Shaping a minibinder for an IclR family regulator

The target is an IclR family transcriptional regulator from Bacteroidota, possibly a single domain of it, and the binder is a 68-residue miniprotein. Nothing here is measured: all structures and binding effects are computational predictions.

Target sequence: MGKYLAPALDKGLDIIEYLSMKAIPQSQMEISQGLEKSPNEIYRMLVCLEQRGYLIKDATSGKYSLSLKLYHLSHRHSPVDELVKTSKPFMEKLSSETKQSCHMGILYHGKLMVVSQMRSPGPVSLSIEEGSFFSLIKTTSGKVILAFMNEDRQKQILSEDKEYNELSKEEKSDLLLRLQKIKERGYELGKSEITIGVTDIAVPVGDIQSGIFSTLAISSLTSISSKNESGEYLISKITESVTSINIALGF

Starting binder: FEVRSTHPTSIVVDEDKTRDKQVERLPVLDDDGRPGELYIVRFLDPDGNPVTVRVLLAAKGYPQVEIS

Folding the sequences together gives this model.
Amino acid sequence: MGKYLAPALDKGLDIIEYLSMKAIPQSQMEISQGLEKSPNEIYRMLVCLEQRGYLIKDATSGKYSLSLKLYHLSHRHSPVDELVKTSKPFMEKLSSETKQSCHMGILYHGKLMVVSQMRSPGPVSLSIEEGSFFSLIKTTSGKVILAFMNEDRQKQILSEDKEYNELSKEEKSDLLLRLQKIKERGYELGKSEITIGVTDIAVPVGDIQSGIFSTLAISSLTSISSKNESGEYLISKITESVTSINIALGF
Amino acid sequence: FEVRSTHPTSIVVDEDKTRDKQVERLPVLDDDGRPGELYIVRFLDPDGNPVTVRVLLAAKGYPQVEIS
């Protein structure tokens, strides 16, 4: 059984990946040396990739670099864009039914990145800027992401987190115990450490077997919402919303 | 109308769902004596009920929100 069912494709992908790692223009010779292949061996792949617009060859230096074509292709089929698009109607229903703002977050470079939000329908709403970054350990959504990742990944992320490393031994132990409780019950609920007067409820989004990669959260204004909506009602509604989102995503 | 801090969260008061909106902005000092701003937004909701929103934007830390 052949290891390379499409050897030309393999070499083309190797060239793309090599250039992405180098981040500077490379000659045919430099690429061949980096891939440990002869220049003749990769010539046709370089010509094809340039002709198809994946590489740019500088006419003066003869060096190759990646074009913006991969950027364009990734925007046309983005897993984050599909997550947001699929989730949007369920987030709209959630916000409308609960009268609260909700937002969706993902893990990005050790932070919580907000990728979508729906403002509550009332005259006063909390708004969270899409594309913004928040602490993993100081946010309800961030703790949910940490709680549902595998232990090796969780340890790695926490070891690199400056805020975590500034915690006392007791505070670290309390956080880890909290993460375990979140994993056991399936959600986190708490007063916001970010915005005083806000209570957050967050639930994981995704497949437990494949690893949780995002969260959905309700952010409610504590001075009003606790009188009008029970925590059990809100947990029930956000859980229903996530169930619908997971089905629509194919989980 | 939006009360915005340097953090990516804000409090939005929807002009289409409020009547007789009045906004007062007061300089204040936080507990540490640092400068901040207190926004007091008063309006009538769609049912005619008076609402007061107080947003404290302190020099450090995150905004504080209280609604009555």

Below, residues numbered above 100 belong to the target and the rest to the binder. The binder's second strand pairs with a target strand, backbone to backbone, through S10 with S127 and V12 with S125. Its sixth strand runs beside the target loop around I196, while F43, V53 and I67 gather around V124.

Each variant is made from the best design so far, the parent sequence, and its substitutions carry forward only if it ranks higher.

Problem: Does F to R at position 43, with E to D at position 66, favor predicted binding or disfavor it? F43, on strand 4, rests against P123 and V124, while E66 has no lasting target contact.

Solution: The prediction strongly disfavors it, and no reliable bound structure emerges. A charge beside that nonpolar patch may be costly, but the two effects cannot be separated.

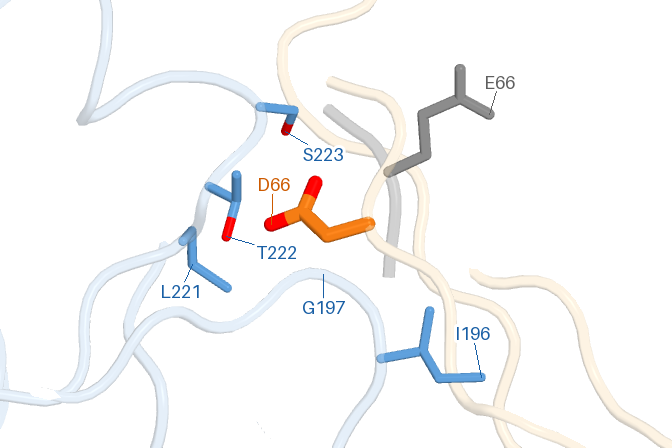
E to D at position 66, overlaid on the parent's pose near I196, G197 and L221 to S223, with the old side chain gray, the new one orange and target residues blue. Only one of the repeated predictions is pictured each time, with dashes for its possible hydrogen bonds; some don't hold up in repeat predictions, and the text doesn't count them.

Problem: Is computed binding increased, decreased or unchanged by K to M at position 21? This loop lysine has no steady partner on the target.

Solution: Predicted binding increases, and M21 joins the parent sequence. The methionine makes no steady contact either, so contacts do not explain the gain.

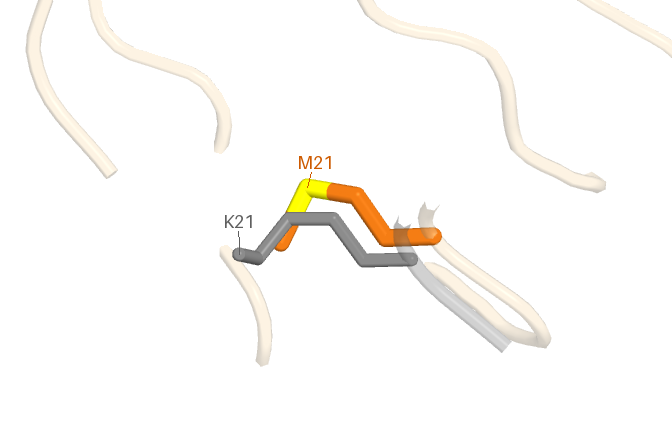
K to M at position 21, with no target residue near enough to draw.

Problem: Which is predicted to bind more strongly, the parent sequence or I to T at position 67? On strand 6, I67 touches V124, L221 and I224, and its backbone hydrogen-bonds to S223.

Solution: They look equivalent in the prediction. Threonine gives up V124 and L221 but adds hydrogen bonds to S223 and the I224 backbone, which may offset the lost packing.

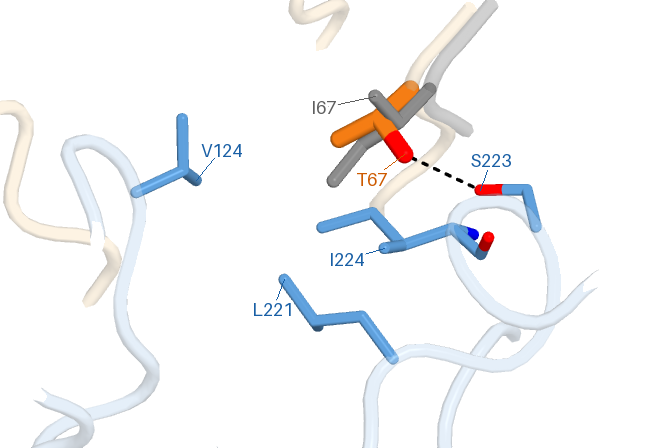
I to T at position 67, among V124, L221, S223 and I224.

Problem: Would D to L at position 14 leave modelled binding unaffected? This loop aspartate lies against P123 and shares a backbone hydrogen bond with it.

Solution: No, predicted binding drops sharply. The backbone bond survives, but packing against P123 goes, and I67 loses V124, S223 and I224 while gaining T222. Aspartate may support a loop shape that seats the wider interface.

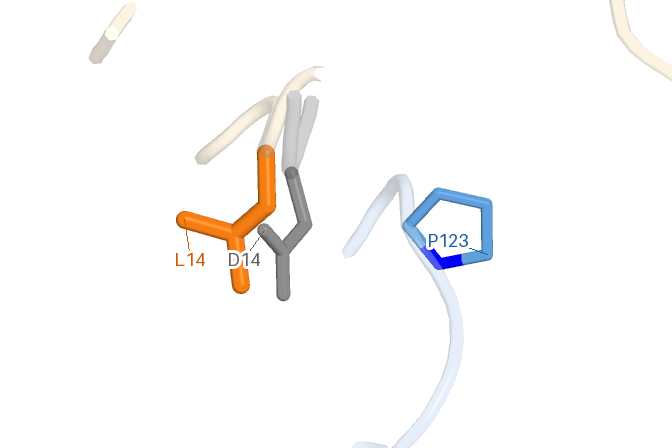
D to L at position 14, beside P123.

Problem: Does S to D at position 10 weaken the predicted interaction? S10 pairs with the backbone of S127.

Solution: Yes, the modelled interaction weakens. The pairing persists, though D14 no longer rests on P123. Aspartate's poor fit to strands may contribute.

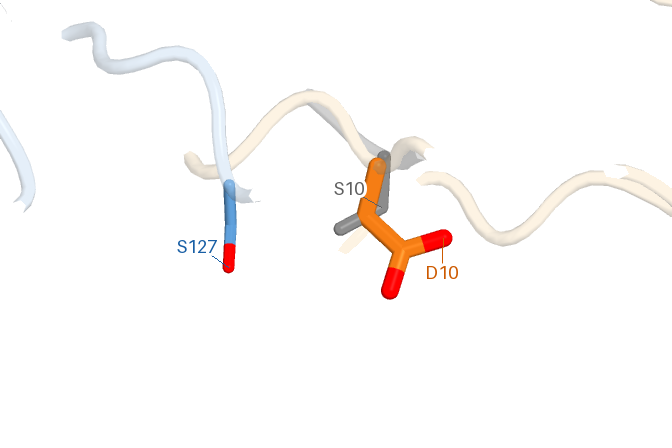
S to D at position 10, opposite S127.

Problem: Does D to W at position 14, with I to H at position 67, favor computed binding or disfavor it? D14 meets P123, and I67 meets V124, L221, S223 and I224.

Solution: It heavily disfavors predicted binding, leaving no trustworthy pose. Losing D14 was already costly with leucine, so it is a suspect, but histidine may share the blame.

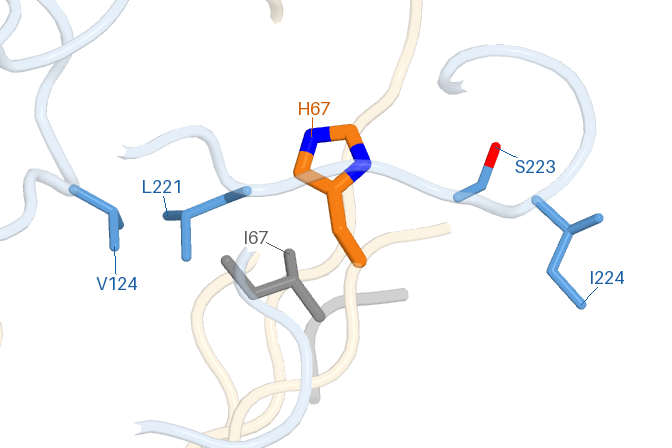
I to H at position 67, with V124, L221, S223 and I224.

Problem: Classify modelled binding after T to S at position 18 as increased, decreased or unchanged. This loop threonine only grazes P123.

Solution: Essentially unchanged, by the prediction. Serine has no steady contact, suggesting that threonine's extra methyl group adds little.

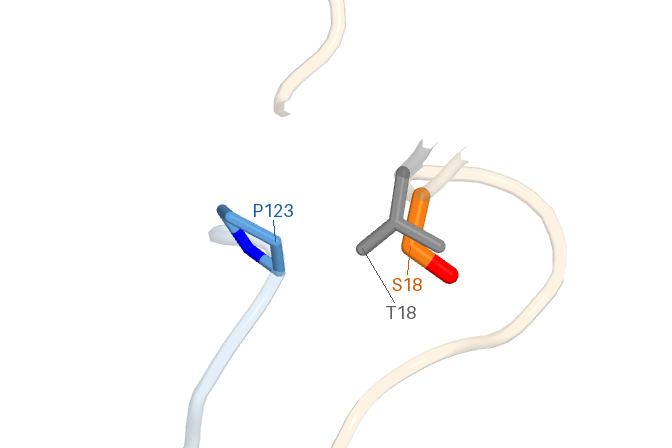
T to S at position 18, near P123.

Problem: Rank I to S at position 11, plus Q to L at position 64, against the parent sequence. I11 lightly brushes V124, S125, L126 and L221, and Q64 leans on I196.

Solution: The parent is predicted to bind far more strongly, and the variant cannot be placed with confidence. Serine might strip nonpolar cover from the paired strands, although neither substitution is tested alone.

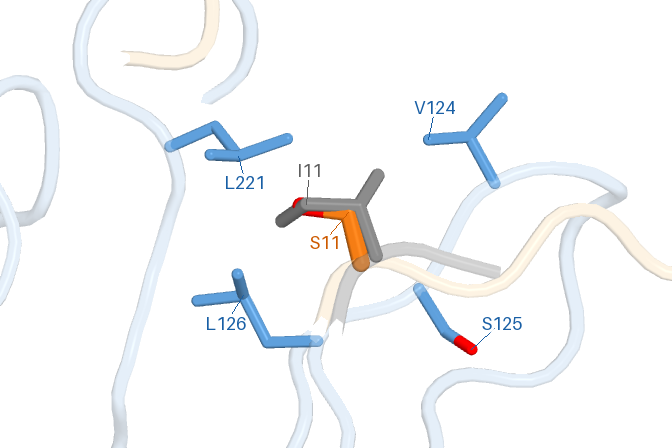
I to S at position 11, by V124, S125, L126 and L221.

Problem: Is it true that F to A at position 43 leaves predicted binding unaffected? It removes the ring that lies against P123 and V124.

Solution: Yes, computed binding is essentially unaffected. Alanine loses those contacts, while T18 settles against P123. The ring seems dispensable, so the earlier loss more likely reflects introducing R43, D66 or both.

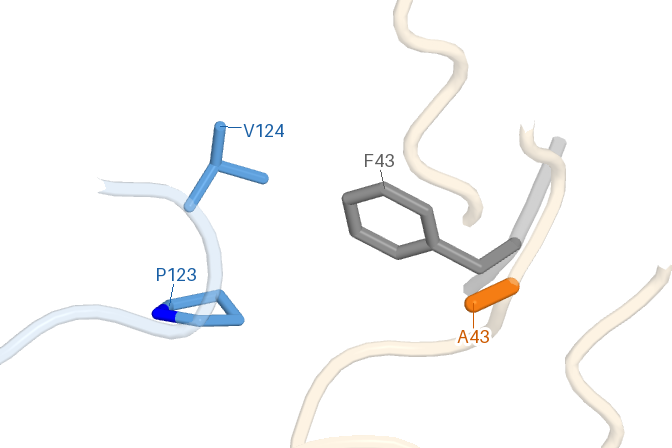
F to A at position 43, facing P123 and V124.

Problem: Does K to L at position 17, with P to L at position 63, weaken the modelled interaction? Loop residue K17 touches P121 and P123 and hydrogen-bonds to the P121 backbone. P63, on strand 6, shares a backbone bond with I196.

Solution: No, the predicted interaction tightens, and both substitutions enter the parent sequence. L17 lies against G122 and P123, L63 keeps the backbone bond, and H7 replaces Y62 against I194. Leucine may suit the proline-rich target loop, or removing proline may ease the binder's strand; either could account for the gain.

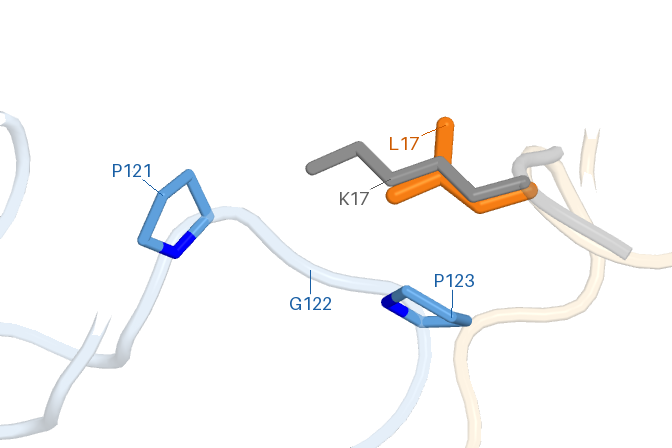
K to L at position 17, alongside P121, G122 and P123.

Problem: Does D to M at position 14, with Q to I at position 64, favor computed binding or disfavor it? D14 bonds to the P123 backbone, and Q64 contacts I196.

Solution: The prediction disfavors it by a wide margin. I64 still meets I196, but M14 loses the backbone bond and merely skims P123 and V124. I67 also lets go of V124 and S223, echoing the L14 variant and pointing tentatively to position 14.

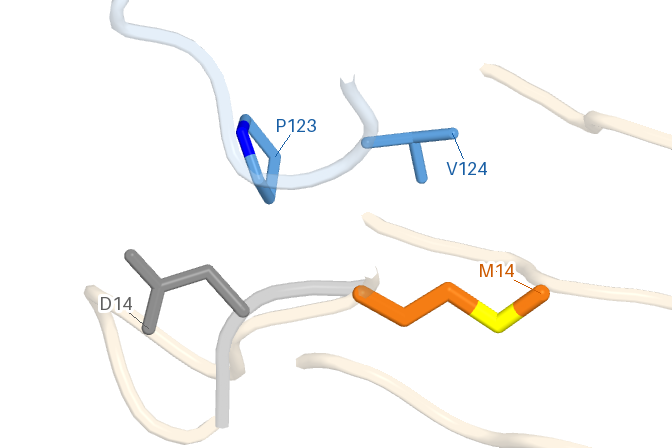
D to M at position 14, near P123 and V124.

Problem: Is modelled binding increased, decreased or unchanged by S to Y at position 10, where serine pairs with the S127 backbone?

Solution: Predicted binding is about unchanged. Tyrosine keeps the pairing and adds packing against S127, with no evident benefit.

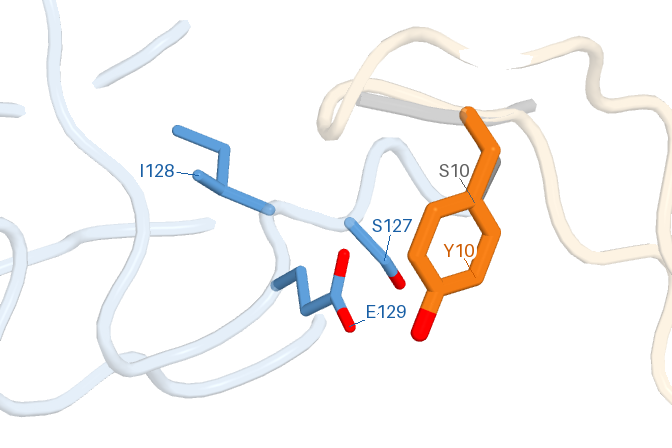
S to Y at position 10, with S127, I128 and E129.

Problem: Which is expected to bind more strongly, the parent sequence or S to L at position 10, again opposite S127?

Solution: The parent has the stronger predicted binding. Leucine makes the same kinds of contact as the tolerated tyrosine, so neither contacts nor size alone explain the loss.

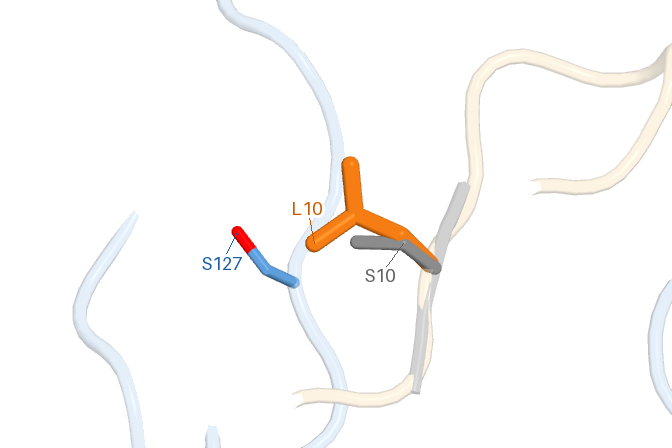
S to L at position 10, next to S127.

Problem: Would R to K at position 4 leave predicted binding unaffected? R4, on strand 1, forms a salt bridge with E129.

Solution: Yes, modelled binding hardly moves. Lysine preserves the bridge, so either positive side chain appears to serve.

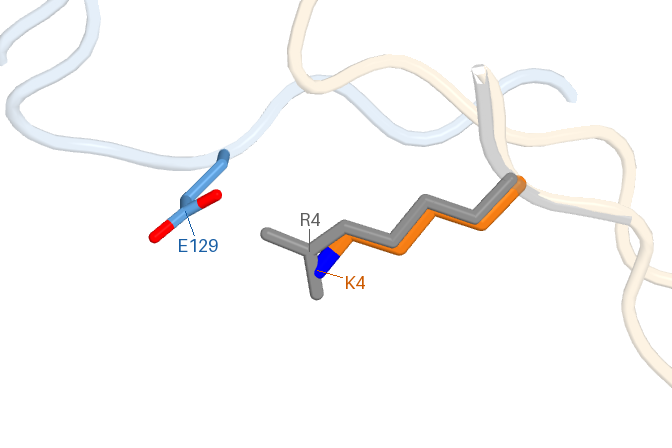
R to K at position 4, with E129.

Problem: Does V to D at position 65 weaken the computed interaction? On strand 6, V65 shares a backbone hydrogen bond with I196 and sits against G197.

Solution: Yes, the predicted interaction weakens greatly. D65 has no stable contact, and the binder shifts so that L56 pairs with I196. A charge is probably hard to accommodate against this largely nonpolar surface.

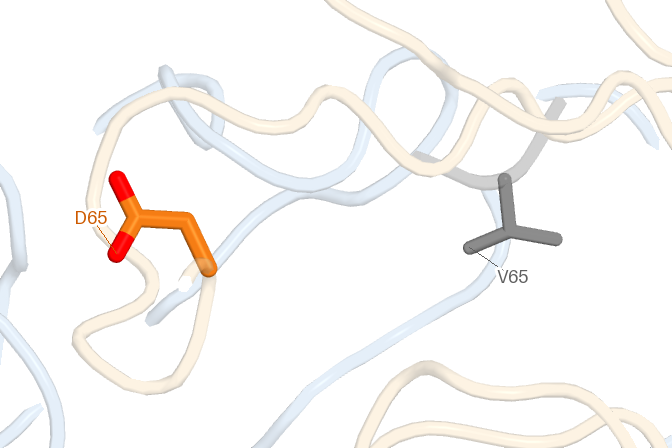
V to D at position 65, with the old binder overlaid on the new pose and no target residue near enough to draw.

Problem: Does P to G at position 8 favor modelled binding or disfavor it? This loop proline touches E129, S132 and F134 and bonds to the E129 backbone.

Solution: It favors predicted binding, and G8 is kept. Only the backbone bond remains, and H7 leaves I194, so the contacts offer no explanation. Glycine's flexibility might relieve strain at the entrance to strand 2.

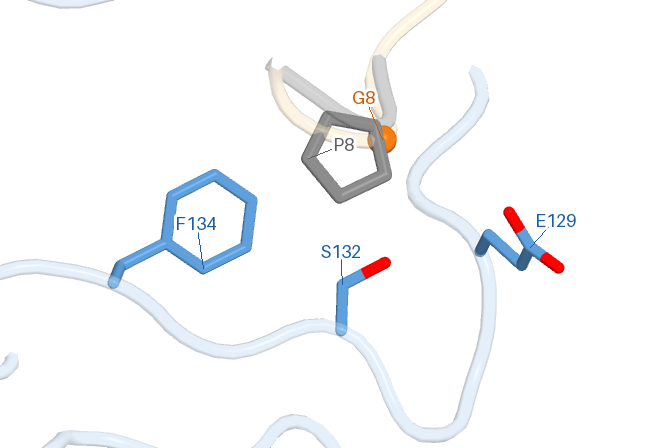
P to G at position 8, near E129, S132 and F134.

The best design combines P to G at position 8, K to L at position 17, K to M at position 21 and P to L at position 63. It ranks far above the start, with a confidently predicted interface.

Final binder: FEVRSTHGTSIVVDEDLTRDMQVERLPVLDDDGRPGELYIVRFLDPDGNPVTVRVLLAAKGYLQVEIS

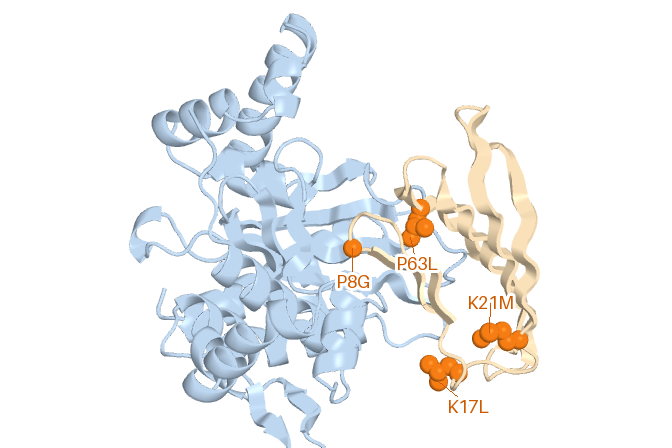
The final complex, with the target pale blue, the binder pale orange and side chains that differ from the start as orange spheres.

The predictions favor a binder that meets this target through backbone hydrogen bonds in two places: positions 8, 10, 12 and 14 along E129 to P123, and positions 63 and 65 at I196. Nonpolar side chains accompany those bonds, with I11 against L126, V53 against V124 and V65 against G197.

Among the residues tried, the predictions favor glycine at 8, serine or tyrosine at 10, aspartate at 14, methionine at 21, valine at 65, and leucines at 17 and 63 as a pair. They tolerate lysine at 4, serine at 18, alanine at 43 and threonine at 67. They argue against replacing D14, putting aspartate at 65, or putting aspartate or leucine at 10. Arginine at 43, serine at 11, histidine at 67 and replacements for Q64 or E66 call for caution, though each is seen only alongside another substitution.